# Substitutions in an antibody Fv against a TonB C-terminal domain-containing protein

The target is a TonB C-terminal domain-containing protein from Acidobacteriota.

Target sequence: MKVDTEPPAPKPLLKPVSGGVLNGMAVSLPAPTYPETARRMRVSGIVEVDVIVDENGKVISAQALSGPSALRDVAVQAALRARFTPTKLSGQPVKISGRINYNFTLPR

Starting Fv, numbered sequentially along each chain: VH: QVQLQETGGGLVQPGASMKLSCKASGFIIADTLIYWVRQRPGQGLEWVAWINPEIGQTDYNDKVKGRATITRDTSSNTAYLQMSSLTSEDTAVYYCARDYYGMGYWGQGTTVTVSS VL: DIVLTQTPLTLPVSPGQRATISCRASQSLLENGKNYLQWYQQKPGQPPKLLVYWASKLASGVPARFSGSGSGTDFTLTIHPVEPEDFATYFCQQSYSARDTFGGGTKLEIK

Predicted complex (target, then binder):
């Protein structure tokens, strides 16, 4: 049996792989509910949500990075319900870190 | 008790500017949406602009966009409407109103007359 | 912009009768079970007074003879019985969009 003289294979990554903006890669991307208080006060804008997606495509961590404070909680709740295709690196399922953008617009 | 009072109306020449004030008492303007609504002589009501005084977000009727600016001073509990390039079509009574499940509180209005 | 069409332009009635005023929107004002339509009364030389919000909710201090109804695009303000102080102009207004619009008004006149 030949002794393998090649360098050992790299160990699997334990940290999330950066995925950037994830909006277009979702299998399911539920829309957040527009809060009535925010709608009445005409609060609108983009909420950027930082997420970690596990090896099964489930969002396991969500945190709002920016956007109107009145919109952040519903955006985080919507992000936690999002689903993605599992990502593999060298045949191994990996966690992905990235962002989901939620654009809250008022009817015109 | 909730009150709104507009000031700053009067006779102005075409092409001039105006600045209207809406002084509120009995509530904190940062807690509500503030509207400017105008009414031309013998005509109906027309929305001009609104401001969310807490965060400073605004929007404007297309007829005044580019020449109107709505602002606020939360320390004096006052909202403002400034308009430039006035024409006879801007002649109206200007009201400010507090919106909270409809415009339940209105000022008495201030009349702006743009001479022809 | 959302256009609100009020009919009739002038409504002659006698005190004690029923008055019915219509407002039709160019698109639905319904969202999440709420109709974003208000009714106002205006007398000469005075600011408007809110009567009804969200199509059917009576504003504080408004007499029960006023009622609002309708959904989607078709809305009605009913006054029954009409009292002498009710002769005025009535406006509908939508708050569905961030760009509010008003109906053209209906003048309630003594017959």
């Amino acid at each position: 049996m030949k002794v393998d003289t090649e360098p050992p294979a790299p160990k699997p990554l334990l940290k999330p792989v950066s995925g950037g903006v994830l909006n277009g890669m979702a299998v399911s991307l539920p829309a957040p509910t527009y809060p009535e208080t925010a709608r009445r006060m005409r609060v609108s804008g983009i909420v950027e949500v930082d997420v970690i997606v596990d090896e099964n495509g489930k969002v396991i961590s969500a945190q709002a990075l920016s956007g109107p404070s009145a919109l952040r909680d519903v955006a985080v709740q919507a992000a936690l319900r999002a689903r993605f295709t599992p990502t593999k690196l060298s045949g191994q399922p990996v966690k992905i870190s990235g962002r989901i953008n939620y654009n809250f617009t008022l009817p015109r | 008790q909730v009150q709104l009072q507009e000031t700053g109306g009067g006779l102005v020449q075409p092409g001039a500017s105006m600045k209207l004030s809406c002084k509120a008492s009995g509530f904190i303007i940062a807690d509500t949406l503030i509207y400017w609504v105008r009414q031309r002589p013998g005509q109906g009501l027309e929305w001009v602009a609104w401001i969310n005084p807490e965060i400073g977000q605004t929007d404007y009727n297309d007829k005044v966009k580019g020449r109107a600016t709505i602002t606020r001073d939360t320390s004096s509990n006052t909202a403002y409407l400034q308009m430039s390039s006035l024409t006879s079509e801007d002649t109206a009574v200007y009201y400010c109103a507090r919106d909270y499940y409809g415009m339940g509180y209105w000022g008495q209005g201030t009349t702006v007359t743009v001479s022809s | 912009d959302i256009v609100l069409t009020q009919t009739p332009l002038t409504l002659p009635v006698s005190p004690g009768q029923r008055a019915t005023i219509s407002c039709r929107a160019s698109q639905s004002l319904l969202e999440n079970g709420k109709n974003y339509l208000q009714w106002y009364q205006q007398k000469p030389g005075q600011p408007p007074k809110l009567l009804v919000y969200w199509a059917s909710k009576l504003a504080s201090g408004v007499p029960a003879r006023f009622s609002g109804s309708g959904s989607g695009t078709d809305f009605t303000l009913t006054i029954h019985p009409v009292e002498p102080e009710d002769f005025a102009t009535y406006f509908c207004q939508q708050s569905y969009s961030a760009r509010d619009t008003f109906g053209g008004g209906t003048k309630l006149e003594i017959k």

All structures and binding outcomes here are predictions, with no experimental measurements behind them.

## The light-chain CDR-L3 and CDR-L1 loops

Light-chain S97->Y replaces a serine that lies against target P107 and R108 and hydrogen-bonds through its backbone to target R42. Computed binding drops sharply, so the starting Fv remains the parent sequence. The mutant cannot be placed reliably on the target, possibly because the ring is too bulky here.

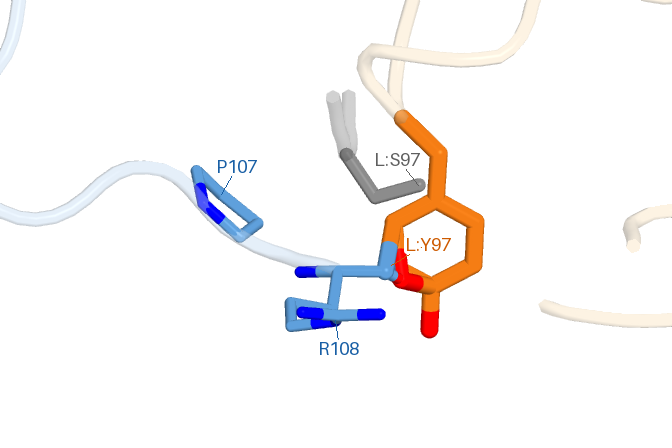
Light-chain S97->Y, with the old side chain in gray, the new one in orange, and target P107 and R108 in blue. Only one of the repeated predictions is pictured each time, with dashes for its possible hydrogen bonds; a bond that most other predictions lack is treated as absent in the text.

Light-chain E31->V and D100->E alter residues that form salt bridges with target R39 and R42, respectively. This mutant is expected to be a much weaker binder and is discarded. Without a dependable model of the complex, the effects of removing one carboxylate and extending the other cannot be separated.

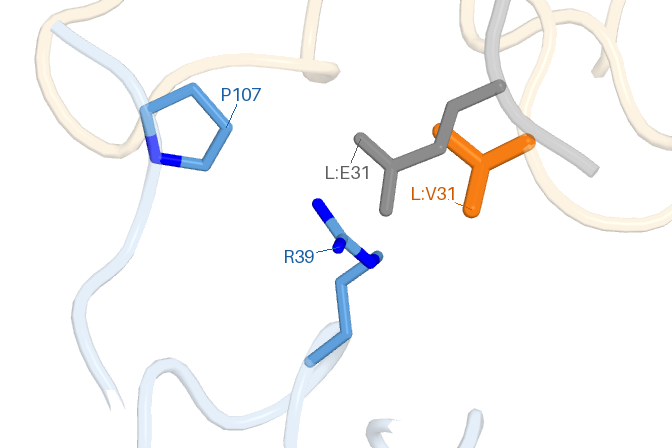
Light-chain E31->V beside target R39 and P107.

Light-chain E31->K reverses the charge facing target R39, while light-chain K34->R changes a residue resting against target E36. Together they are expected to hurt badly, and neither is kept. The binding geometry is uncertain, though extra positive charge may be unwelcome on this arginine-rich surface.

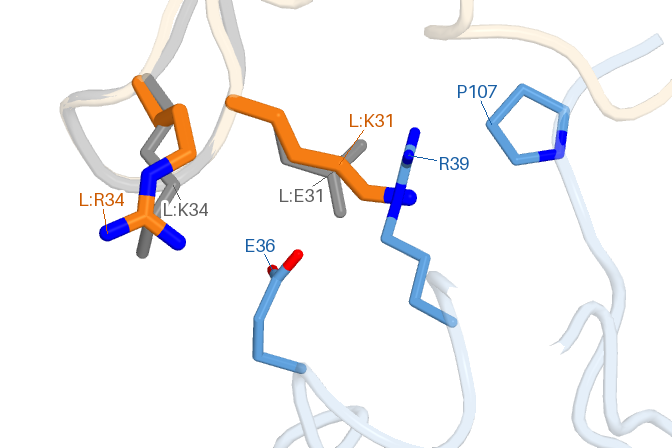
Light-chain E31->K and K34->R laid onto the parent's pose, with target E36, R39 and P107.

Heavy-chain D31->E lengthens a residue that grazes target M41. It comes with light-chain Y96->N, at a tyrosine that contacts target P107 and makes a backbone hydrogen bond to target R39. Computed binding is about level, and the parent sequence stands. The asparagine keeps the backbone bond and hydrogen-bonds further to R39, but the P107 contact and the light-chain E31 salt bridge disappear. Heavy-chain E31 finds no lasting partner, while heavy-chain E54, Q57 and D62 gain polar contacts with target S69, S44 and R108, respectively. Gains and losses may cancel.

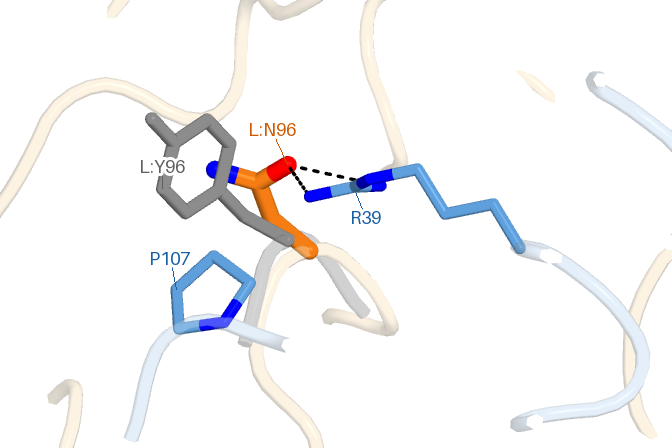
Light-chain Y96->N with target R39 and P107.

Light-chain E31->D shortens the acid paired with target R39. Predicted binding hardly moves, and the substitution is not adopted. Aspartate sits against R39 and preserves the salt bridge, suggesting that either length can reach it.

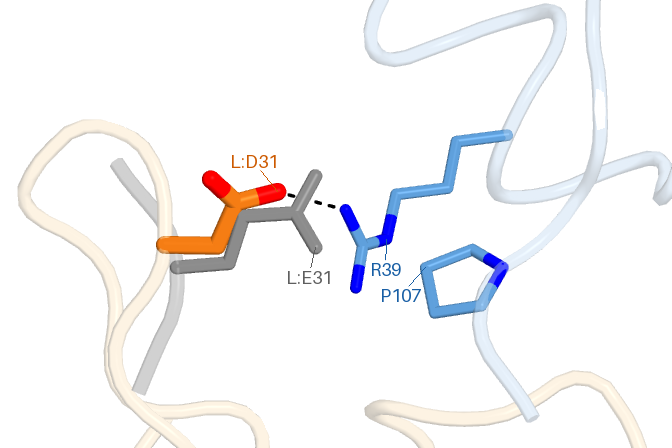
Light-chain E31->D near target R39 and P107.

## Both chains around target R42

Heavy-chain L33->E puts an acid where leucine contacts target M41 and R42, and light-chain D100->Y removes a salt bridge to that arginine. Computed binding goes down steeply, and the pair is dropped. No trustworthy complex emerges; loss of either the nonpolar contact or the charge pair could be responsible.

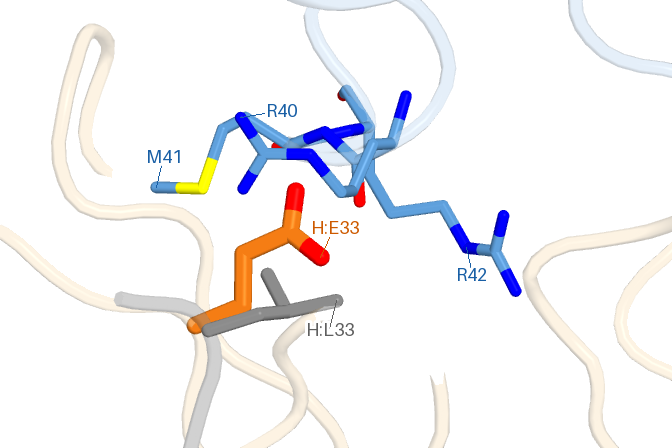
Heavy-chain L33->E superimposed on the parent's pose, with target R40, M41 and R42.

Light-chain D100->Y, again removing the bridge to target R42, is combined with light-chain Y36->L, at a tyrosine that hydrogen-bonds to target E36 and leans on target R39. A far weaker binder is expected, so the parent sequence is retained. The new contacts are unresolved. Every mutant altering D100 fares poorly, which suggests that its salt bridge matters, although each carries a second substitution.

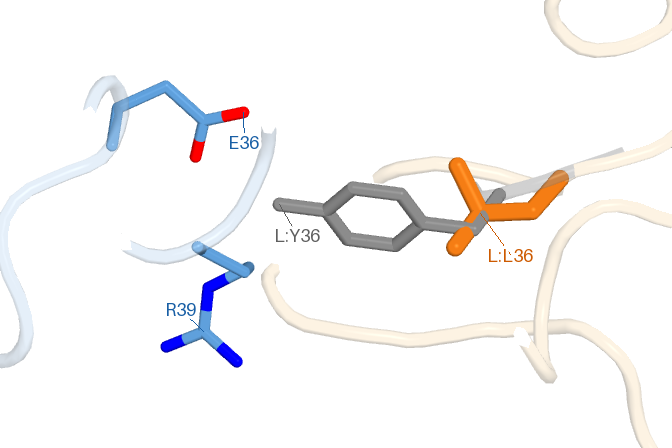
Light-chain Y36->L beside target E36 and R39.

Heavy-chain D99->N neutralizes an acid in marginal contact with target R40, and light-chain S97->P replaces the serine next to target R42, P107 and R108. The combination is expected to hurt severely and is set aside. Its placement is unreliable. Proline may distort a loop that binds through its backbone, but the lost charge could also contribute.

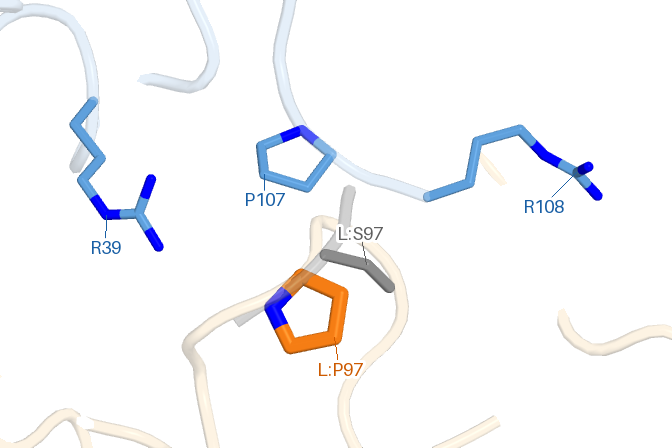
Light-chain S97->P with target R39, P107 and R108.

Heavy-chain W50->Q removes an aromatic ring lying against target R42. Computed binding is essentially unchanged, and tryptophan stays. Glutamine only skims R42, so close contact with the ring appears dispensable.

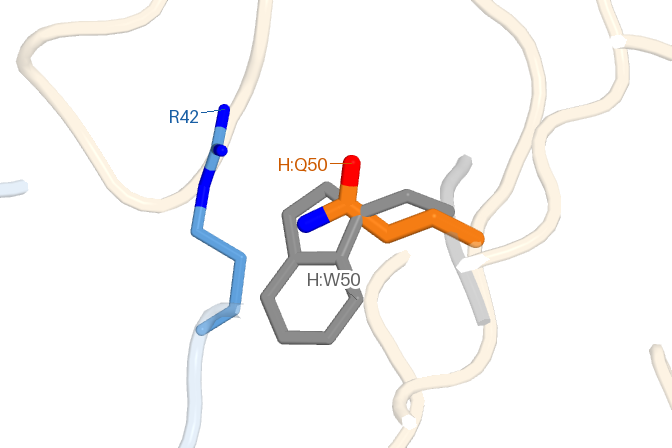
Heavy-chain W50->Q next to target R42.

## Contacts with the target's helix and C-terminal tail

Heavy-chain Y101->R replaces a ring that touches target R40. Alongside it, light-chain A98->I enlarges a residue that contacts target L106 and shares a backbone hydrogen bond with target P107. This mutant is expected to be a stronger binder and becomes the parent sequence. The new arginine has no stable target contact. Isoleucine keeps alanine's interactions, reaches target R42 and R108, and adds a backbone hydrogen bond to R42, while light-chain K34 gains a salt bridge to target E36. Fuller packing is a plausible cause, though the pair does not isolate it.

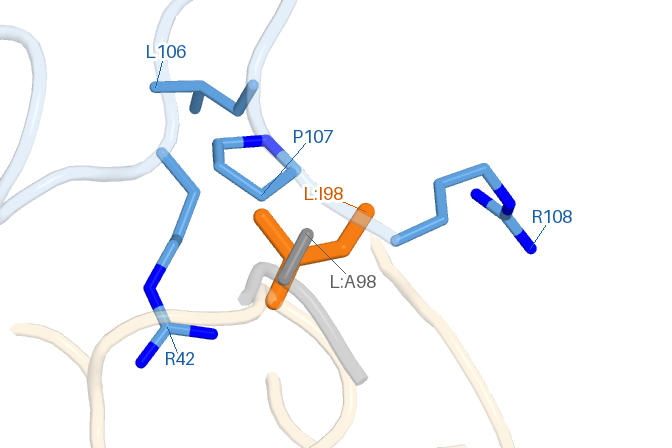
Light-chain A98->I among target R42, L106, P107 and R108.

Light-chain E31->Y gives up the salt bridge to target R39, and light-chain R99->L removes a positive charge lying against target R108. Computed binding goes up, and both substitutions are carried forward. Tyrosine now rests on R39, and leucine maintains contact with R108. Relief of charge repulsion may explain the gain, with a possible contribution from the ring.

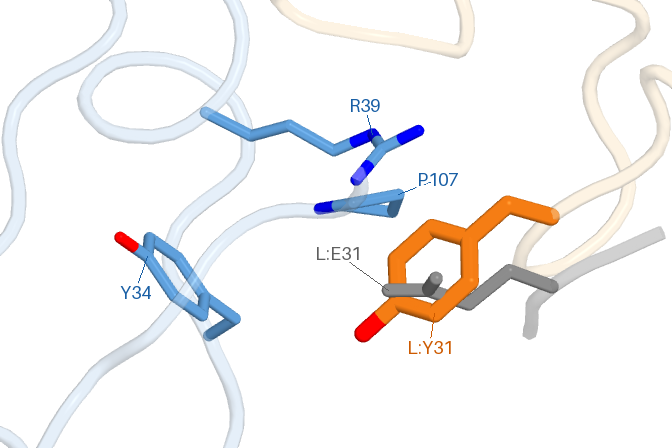
Light-chain E31->Y with target Y34, R39 and P107.

Light-chain I98->A reverts the isoleucine that touches target R42, L106, P107 and R108. The mutant is expected to be a weaker binder, so isoleucine remains. Alanine holds only L106 and P107, and light-chain Y36 loses its hydrogen bond to target E36. New contacts from heavy-chain E54 to target V43 and light-chain Y96 to target R39 apparently do not compensate. This single substitution supports a real role for the larger side chain in the predictions.

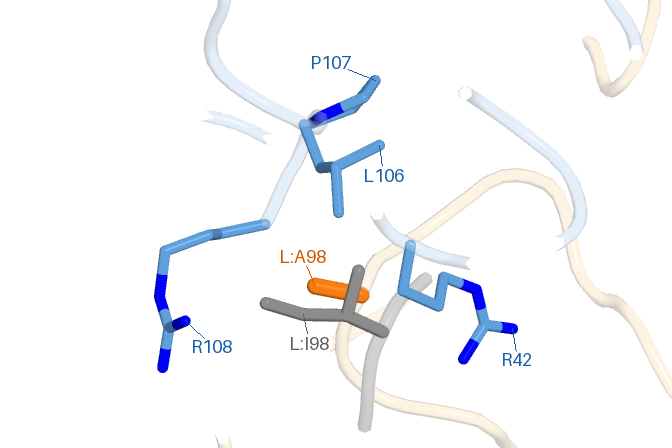
Light-chain I98->A among target R42, L106, P107 and R108.

Light-chain S95->D introduces an acid where serine only brushes target R42. It is expected to help and joins the parent sequence. Aspartate forms a salt bridge with target R40, which probably outweighs the accompanying loss of the bridge between light-chain K34 and target E36.

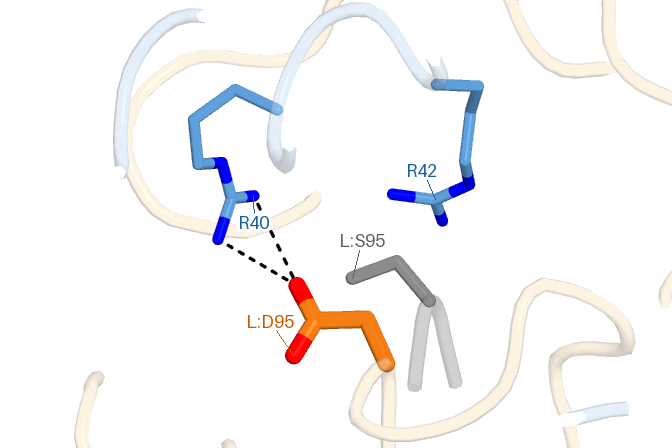
Light-chain S95->D with target R40 and R42.

## The heavy-chain loops and light-chain Y96

Heavy-chain D31->E, this time alone, extends the acid at the edge of target M41. Computed binding holds steady, and the parent sequence is unchanged. Glutamate makes equally faint contact, which probably explains the indifference.

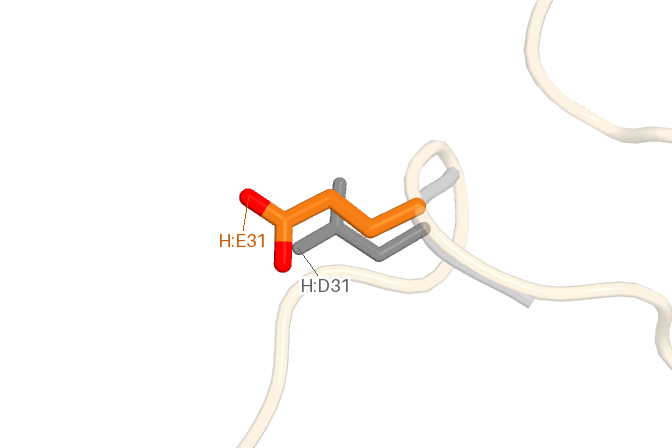
Heavy-chain D31->E, with no target residue close enough to draw.

Heavy-chain Q57->K changes a residue now in slight contact with target R42. Its partner, light-chain Y96->R, replaces the tyrosine that meets target P107 and bonds through its backbone to target R39. Computed binding goes down, and neither is kept. Lysine hydrogen-bonds to target S44 and the R42 backbone, and light-chain D95 gains a backbone bond to R39. Arginine retains its own backbone bond but loses P107. Since asparagine also lost that contact in a neutral mutant, the added positive charge may be the greater problem.

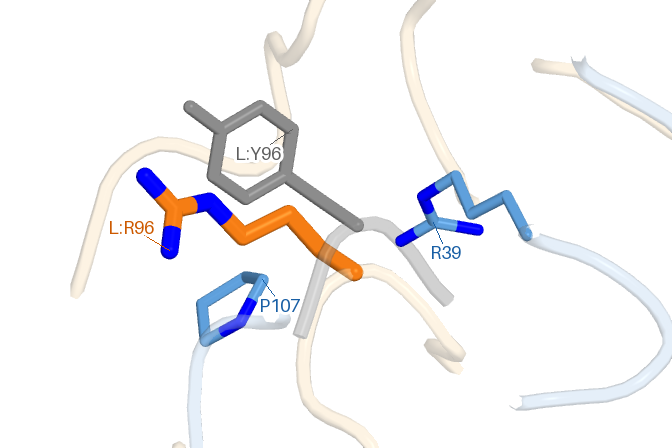
Light-chain Y96->R beside target R39 and P107.

Heavy-chain L33->E replaces the leucine against target M41 and R42, while heavy-chain D59->T removes a salt bridge that the parent sequence makes with target R108. A much weaker binder is expected, and the mutant is discarded. Its contacts cannot be assigned with confidence. Both mutants containing L33->E fare badly, hinting that a carboxylate suits the methionine poorly, but neither tests it alone.

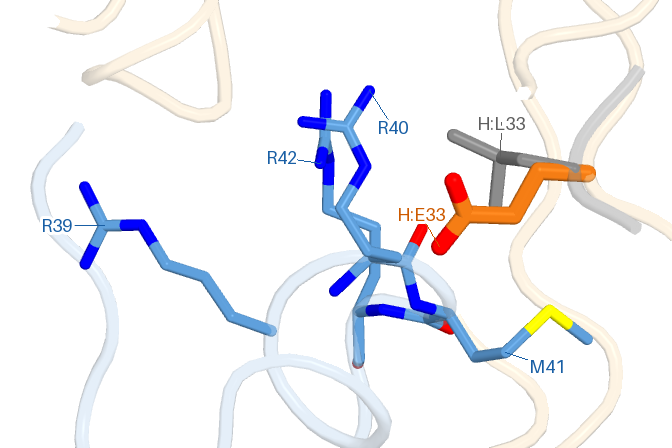
Heavy-chain L33->E laid onto the parent's pose, with target R39, R40, M41 and R42.

Heavy-chain I28->P alters a residue with no persistent target contact, and heavy-chain R101->Y restores tyrosine where arginine now grazes target R40. Predicted binding is about the same, so the parent sequence stays. Proline makes no lasting contact, tyrosine scarcely reaches R40, and heavy-chain Y35 loses its hydrogen bond to target R42. This suggests that position 101 contributed little to the earlier gain.

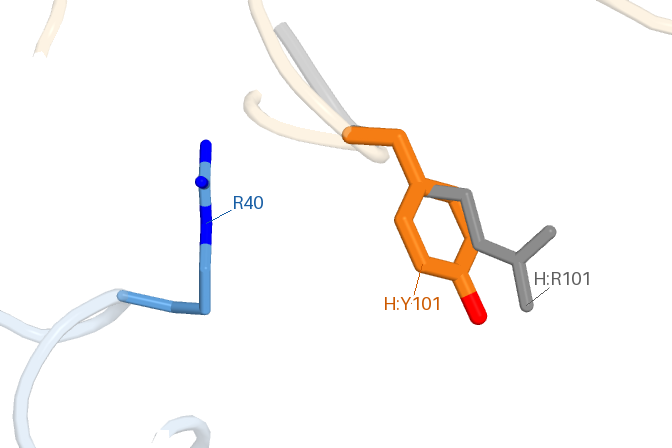
Heavy-chain R101->Y near target R40.

## The interface as a whole

The best design carries heavy-chain Y101->R and light-chain E31->Y, S95->D, A98->I and R99->L. It is expected to be a far stronger binder than the starting Fv, and its interface is modelled with confidence.

Final sequence: VH: QVQLQETGGGLVQPGASMKLSCKASGFIIADTLIYWVRQRPGQGLEWVAWINPEIGQTDYNDKVKGRATITRDTSSNTAYLQMSSLTSEDTAVYYCARDYRGMGYWGQGTTVTVSS VL: DIVLTQTPLTLPVSPGQRATISCRASQSLLYNGKNYLQWYQQKPGQPPKLLVYWASKLASGVPARFSGSGSGTDFTLTIHPVEPEDFATYFCQQDYSILDTFGGGTKLEIK

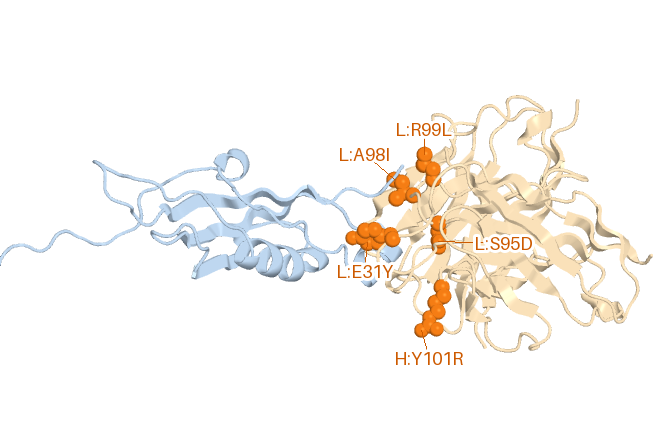
The final complex, with the target in pale blue, the binder in pale orange, and side chains that differ from the start as orange spheres.

The predictions favor acids placed to meet the target's arginines: light-chain D95 and heavy-chain D99 at R40, light-chain D100 at R42, and heavy-chain D59 at R108. Of these, only D95 is supported by a single substitution.

They also favor nonpolar packing among the charges. Light-chain I98 against target R42, L106 and R108 is the clearest case, accompanied by light-chain L99 at target R108 and heavy-chain L33 at target M41. Aromatic residues complete the surface, with light-chain Y36 and W54 at target E36, and light-chain Y31 at target Y34 in the final model. The light-chain backbone at Y96 and I98 hydrogen-bonds to target R39 and P107, respectively. Heavy-chain positions 31, 50 and 101 appear tolerant of the changes tried.

The predictions argue against tyrosine at light-chain 97 and against shrinking light-chain I98. Less certainly, because the evidence comes from paired substitutions, they disfavor proline at light-chain 97, an acid at heavy-chain 33, replacement of light-chain D100, and added positive charge near target R39 or R108.